# Recognition of myoglobin by a helical minibinder

The starting design was a 94-residue minibinder that lay against myoglobin, the oxygen-storing protein of muscle, mainly through its second and third helices.

Target sequence: MGLSDGEWQLVLNAWGKVETDVAGHGQEVLIRLFTGHPETLEKFDKFKHLKTEAEMKASEDLKKHGNTVLTALGGILKKKGHHEAEVKHLAESHANKHKIPVKYLEFISDAIIHVLHDKHPSDFGADAQAAMSKALELFRNEMAAQYKVLGFHG

Starting binder sequence: NEERRREKRRLIRIMRELIREIRREAGEDDREAIRILRLIREEVDDIDEEGGDGDFDALMMLFELLLLLRRAVRIERRRRRRRRRRRRRRREEQ

Binder helix 2 ran along the target from Lys64 to Lys78. Helix 3 laid nonpolar side chains against target residues including Phe44, Val69, Ile76, Tyr104 and Met143, and the loop between these helices met the target's Asp45.

All structures and binding outcomes here were computed, not measured. Each variant was built on, and compared with, the best design so far, called the reference.

## Leu68 to Ser

Versus the reference, Leu68 to Ser was predicted to bind worse. In helix 3, the leucine had rested against the target's Ile76, Phe139, Glu142 and Met143. The variant could not be placed reliably, but small, polar serine probably left this largely nonpolar patch uncovered.

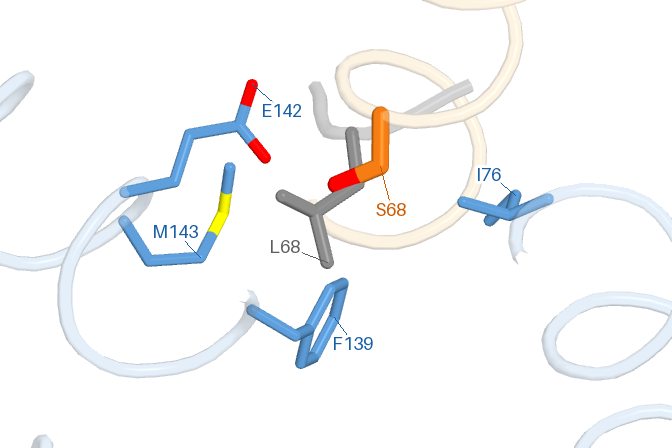
Leu68 to Ser beside Ile76, Phe139, Glu142 and Met143, with the old side chain gray, the new one orange and target residues blue. Here and below, any dashes link polar atoms that lie close in one sampled model; the discussion ignores those that don't recur across predictions.

## Leu65 to Ser

When Leu65 to Ser was examined, predicted binding was diminished. This helix 3 leucine had covered the target's Val69 and Ala72, which offer a hydroxyl no side-chain partner. Lost hydrophobic contact was the likely cause, although the variant's pose was uncertain.

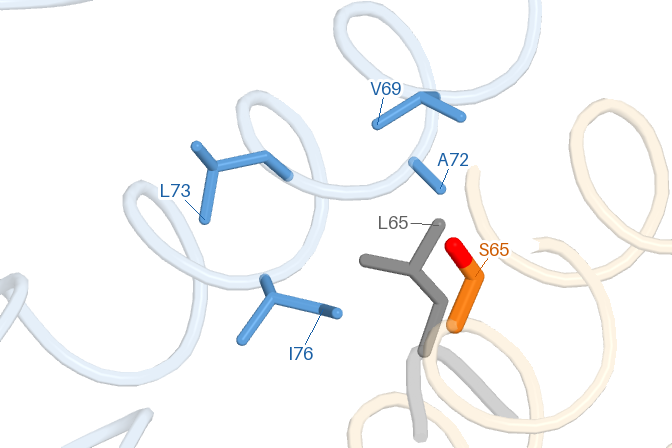
Leu65 to Ser near target Val69, Ala72, Leu73 and Ile76.

## Phe63 to Gln

With Phe63 to Gln introduced into helix 3, modelled binding improved greatly. The ring had leaned on the target's Tyr147 and Leu150, whereas glutamine only grazed them, so the contacts did not explain the gain. This variant became the reference.

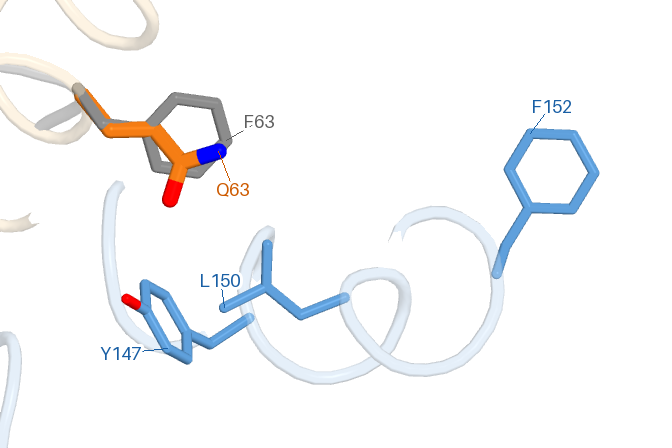
Phe63 to Gln near target Tyr147, Leu150 and Phe152.

## Ile36 to Trp, Glu64 to Tyr and Leu69 to Phe

The variant combining Ile36 to Trp, Glu64 to Tyr and Leu69 to Phe had sharply decreased predicted affinity. Ile36 in helix 2 had met the target's Thr71 and Ala72, while Glu64 and Leu69 in helix 3 had met Met143 and Ile76, respectively. The aromatic rings may have crowded the interface, but no dependable pose emerged and no substitution could be singled out.

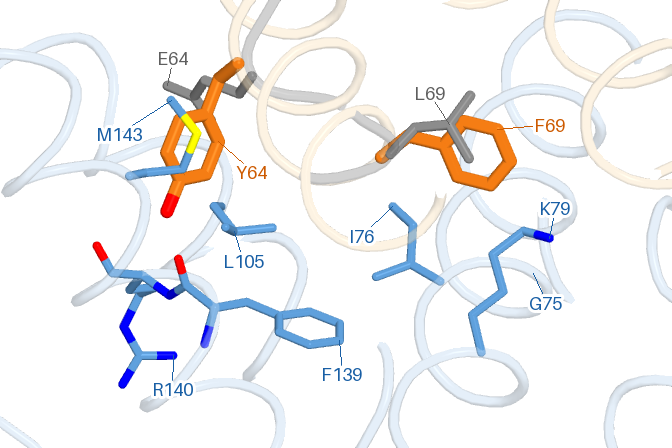
Glu64 to Tyr and Leu69 to Phe, overlaid on the earlier pose, near target Ile76, Leu105, Phe139 and Met143.

## Asp55 to His, Met61 to Leu and Leu67 to Ile

Against the reference, Asp55 to His, Met61 to Leu and Leu67 to Ile together were predicted to bind worse. The loop histidine removed a like-charge pairing with the target's Asp45, and Ile67 added contact with Gln146 and Leu150. However, Leu61 touched Ile108 in place of methionine's partners, Phe44 and Tyr104, and binder Met60 left target Tyr147. Losing these aromatic neighbors may have outweighed the gains.

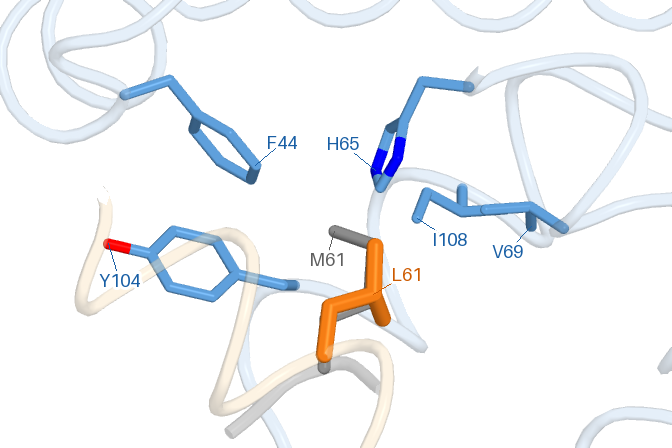
Met61 to Leu among target Phe44, His65, Val69, Tyr104 and Ile108.

## Arg10 to Glu, Leu65 to Ser, Arg70 to Tyr and Ile75 to Thr

Arg10 to Glu, Leu65 to Ser, Arg70 to Tyr and Ile75 to Thr were examined together, and computed binding was greatly diminished. Ser65 gave up leucine's packing against the target's Val69, Ala72 and Leu73, and Tyr70 lost arginine's hydrogen bond to Gln146. Position 75 moved from target His83 to Val87, while position 10 in helix 1 had scarcely been involved. Ser65, already unfavorable alone, probably contributed.

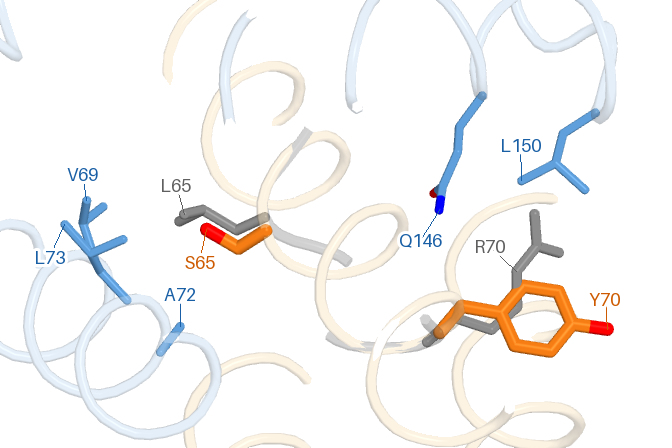
Leu65 to Ser and Arg70 to Tyr near target Val69, Ala72, Leu73 and Gln146.

## Gly54 to Phe

Introducing Gly54 to Phe into the loop weakened predicted binding greatly. Both residues merely brushed the target's Asp45, so direct contacts offered no explanation. Glycine tolerates backbone angles that other residues resist, and the loop may have needed that freedom.

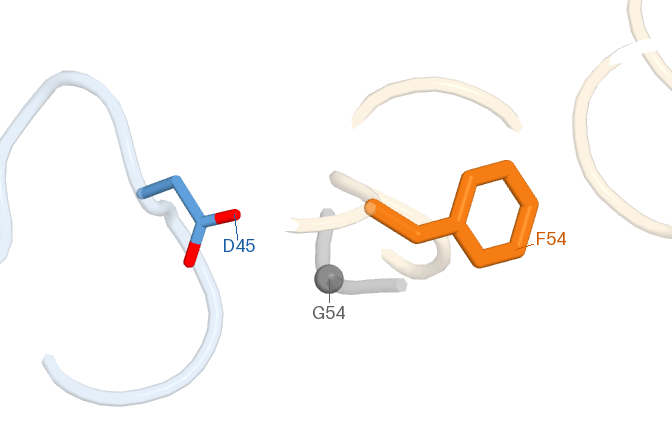
Gly54 to Phe beside target Asp45.

## Leu39 to Pro, Asp57 to Glu and Ala58 to Met

For the variant with Leu39 to Pro, Asp57 to Glu and Ala58 to Met, predicted affinity increased. At the start of helix 3, Ala58 had reached only the target's Phe44, but the long, flexible methionine also met Lys46, Phe47 and His65. Glu57 stayed against target Lys43 and exchanged a hydrogen bond to Tyr104 for contact with Phe44 and Ile100. In helix 2, Pro39 kept target Thr68 but lost Thr71.

Methionine's wider coverage was a plausible cause, though it was not isolated and the whole pose shifted. All three substitutions were carried forward.

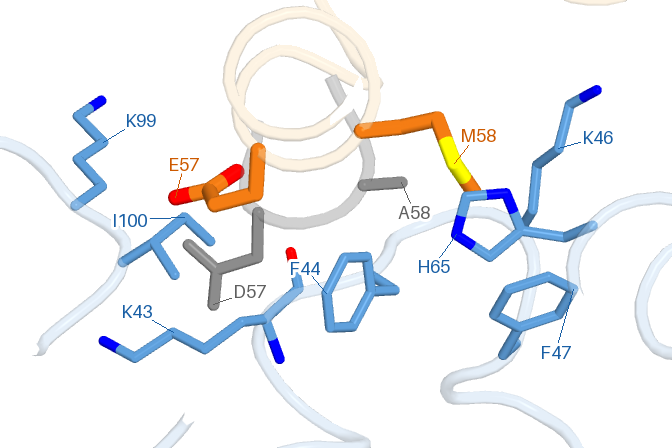
Asp57 to Glu and Ala58 to Met near target Lys43, Phe44, Lys46, Phe47 and His65.

## Ile36 to Val, Asp55 to Asn, Met61 to Phe and Leu67 to Ile

Relative to the reference, Ile36 to Val, Asp55 to Asn, Met61 to Phe and Leu67 to Ile were jointly predicted to bind better. Met61 had lain against the target's Phe44, whereas the phenylalanine settled among Val69, Tyr104, Leu105 and Ile108, a hydrophobic pocket suited to a ring. Neutral Asn55 kept the backbone hydrogen bond to target Asp45 without the charge repulsion, and added a bond to the Lys46 backbone.

Val36 moved from target Ala72 and Gly75 to Thr71, and Ile67 made firmer contact with Gln146. The credit could not be divided, and all four were retained.

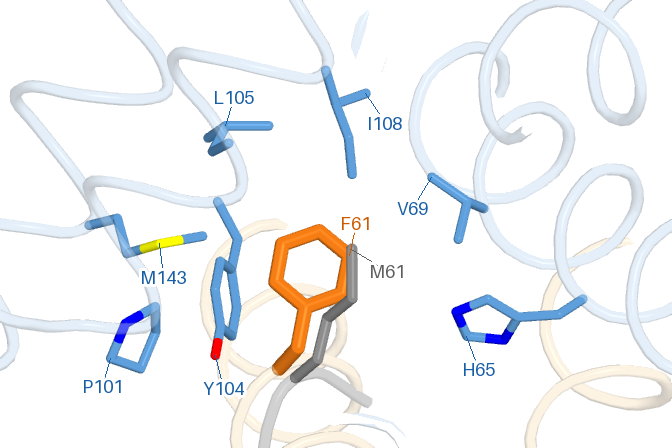
Met61 to Phe among target Val69, Tyr104, Leu105 and Ile108.

## Glu43 to Leu

When Glu43 to Leu was examined, modelled binding was greatly diminished. From helix 2, the glutamate had hydrogen-bonded to the target's His65 and Thr68. Leucine still touched Thr68 but could make neither bond, probably leaving these polar groups unsatisfied.

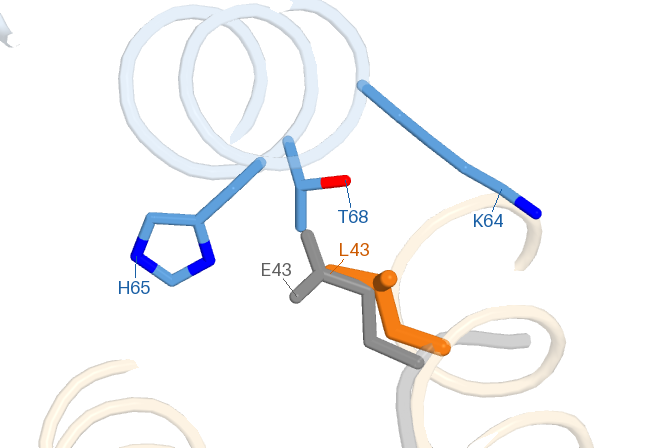
Glu43 to Leu near target Lys64, His65 and Thr68.

## Arg35 to Ala, Met58 to Val and Glu64 to Ile

With Arg35 to Ala, Met58 to Val and Glu64 to Ile introduced, predicted binding weakened. Ala35 removed a positive charge near the target's Lys78, and Ile64 traded Pro101 for Gln146 and Leu150. The short Val58 kept only Phe44 of methionine's partners. The pose also shifted, taking binder Phe61 off target Ile108 and Leu65 off Val69. The result was consistent with a need for reach at position 58, without proving it.

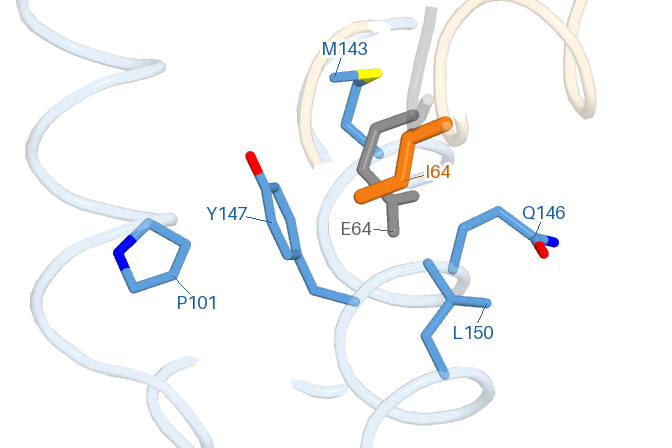
Glu64 to Ile near target Pro101, Met143, Gln146, Tyr147 and Leu150.

## Arg79 to Glu

The Arg79 to Glu variant roughly matched the reference in predicted affinity. Far along helix 3, arginine had hydrogen-bonded to the backbone of target Lys79 and touched His82, while glutamate only skimmed His83. These peripheral contacts apparently mattered little, and the reference was kept.

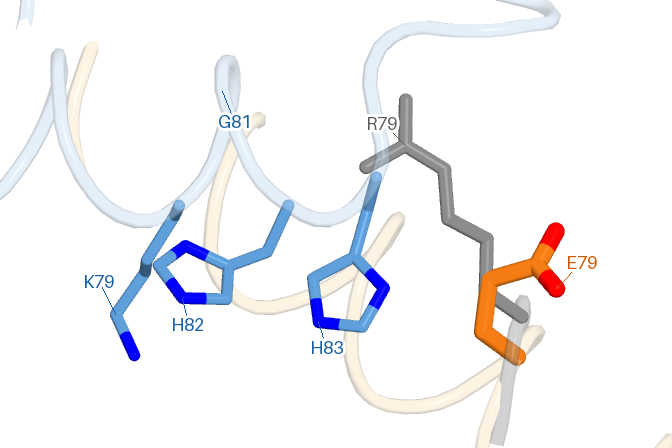
Binder Arg79 to Glu near target Lys79, His82 and His83.

## Glu76 to Asp

Versus the reference, Glu76 to Asp was predicted to bind better. Both acids formed a salt bridge from helix 3 to the target's Lys79. In the variant, binder Asp30 also paired with that lysine and Glu32 met target Gly75, although Leu65 left target Ala72. The shorter acid may have held the lysine where it could be shared. Asp76 was carried forward.

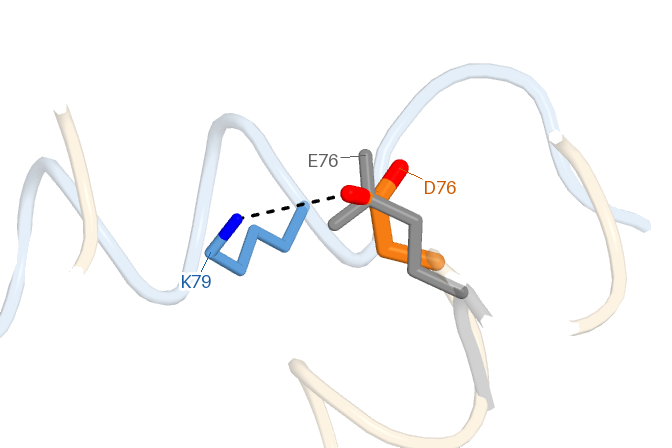
Glu76 to Asp beside target Lys79.

## Glu43 to Asp

On examination of Glu43 to Asp, computed binding was diminished. Aspartate kept the hydrogen bond to the target's Thr68 and gained a salt bridge with Lys64, but lost His65. Since leucine had also lost His65, glutamate seemed to supply both the polarity and the length needed to engage it.

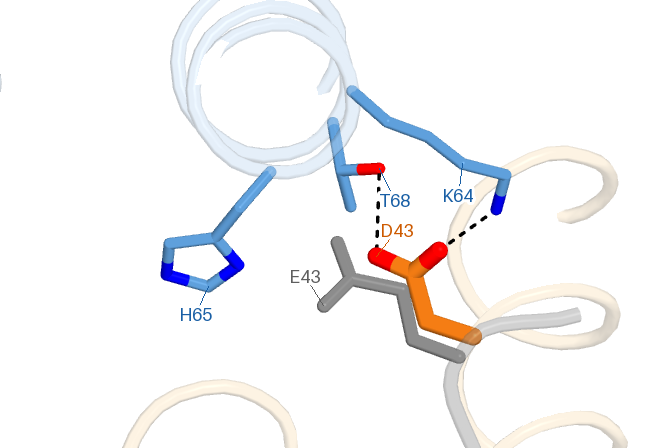
Glu43 to Asp near target Lys64, His65 and Thr68.

## Phe61 to Leu

Introducing Phe61 to Leu weakened predicted binding greatly. The ring had contacted the target's Val69, Pro101, Tyr104, Leu105 and Ile108, but leucine met only Ile100, and the binder shifted. Hydrophobicity alone appeared insufficient, with the pocket favoring a larger, flat side chain.

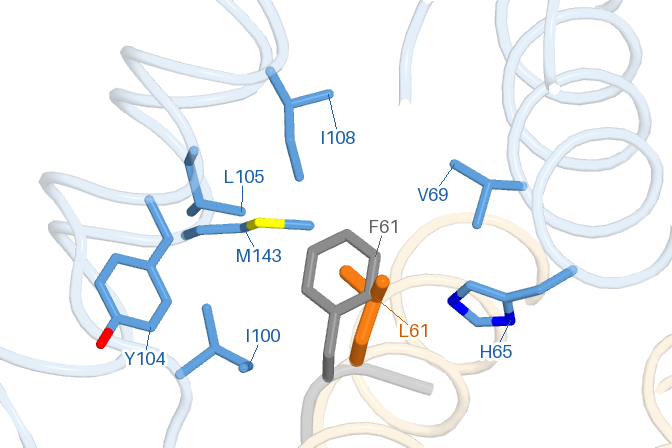
Phe61 to Leu among target Val69, Ile100, Tyr104, Leu105 and Ile108.

## Phe61 to Leu, Glu64 to Thr, Leu65 to Pro and Ala72 to Arg

The variant carrying Phe61 to Leu, Glu64 to Thr, Leu65 to Pro and Ala72 to Arg had far lower predicted affinity. Its placement was unresolved, so any reasons were conjectural. Besides removing the ring, it shortened a side chain that had reached the target's Pro101, Met143 and Val149. Proline could have distorted helix 3, and arginine put a bulky positive group where alanine had fitted against target Ile76, Lys79 and Lys80.

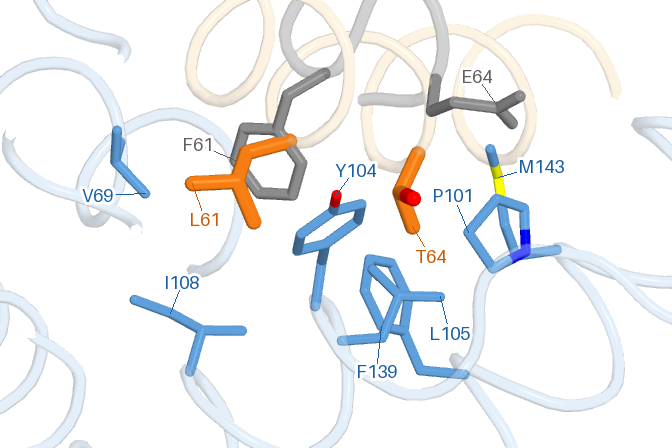
Phe61 to Leu and Glu64 to Thr near target Val69, Pro101, Tyr104 and Met143.

## Asn55 to Thr

Compared with the reference, Asn55 to Thr was predicted to bind far worse. Asparagine's hydrogen bonds to the target's Asp45 and Lys46 gave way to glancing contact, and a new backbone bond from binder Gly54 to Asp45 did not compensate. Threonine, branched close to the backbone, may have been unable to support the same loop geometry.

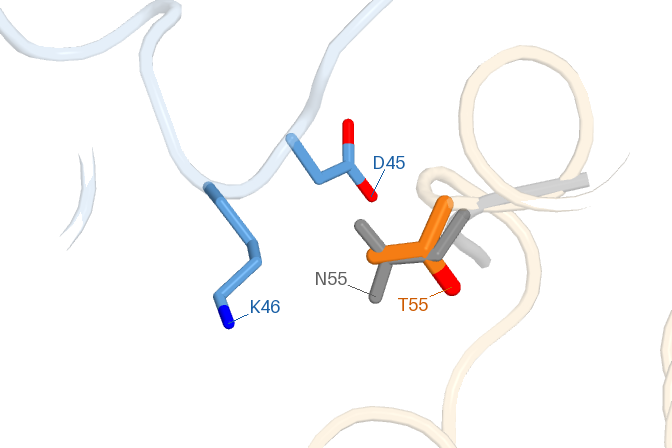
Asn55 to Thr beside target Asp45 and Lys46.

## What myoglobin favored in a binder

The best design overall was the Glu76 to Asp variant, which also carried Val36, Pro39, Asn55, Glu57, Met58, Phe61, Gln63 and Ile67. Its interface was modelled with confidence, and it was predicted to bind far better than the starting design.

Final binder sequence: NEERRREKRRLIRIMRELIREIRREAGEDDREAIRVLRPIREEVDDIDEEGGDGNFEMLMFLQELLILLRRAVRIDRRRRRRRRRRRRRRREEQ

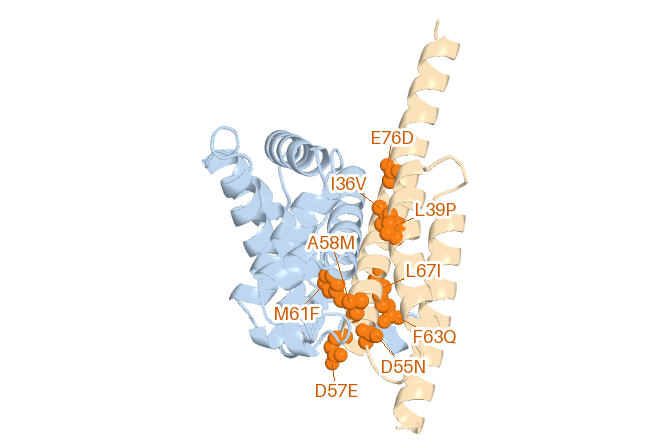
The final complex, with myoglobin pale blue, the binder pale orange and side chains that differ from the start as orange spheres.

The predictions favored a hydrophobic core on binder helix 3: Phe61 in the pocket around the target's Tyr104, Leu65 against Val69, and Leu68 against Ile76 and Met143. A long side chain at position 58, spanning target Phe44 and Phe47, was supported less directly. At position 63, polar glutamine was much preferred to phenylalanine.

Around that core, the predictions favored polar side chains of particular lengths: Glu43 for the target's His65 and Thr68, Asn55 for the Asp45–Lys46 loop, and Asp76 for Lys79. Binder position 79 tolerated either charge. The substitutions to avoid, on these predictions, were serine at 65 or 68, leucine at 61, leucine or aspartate at 43, phenylalanine in place of Gly54, threonine at 55, and aromatic rings added together at 36, 64 and 69.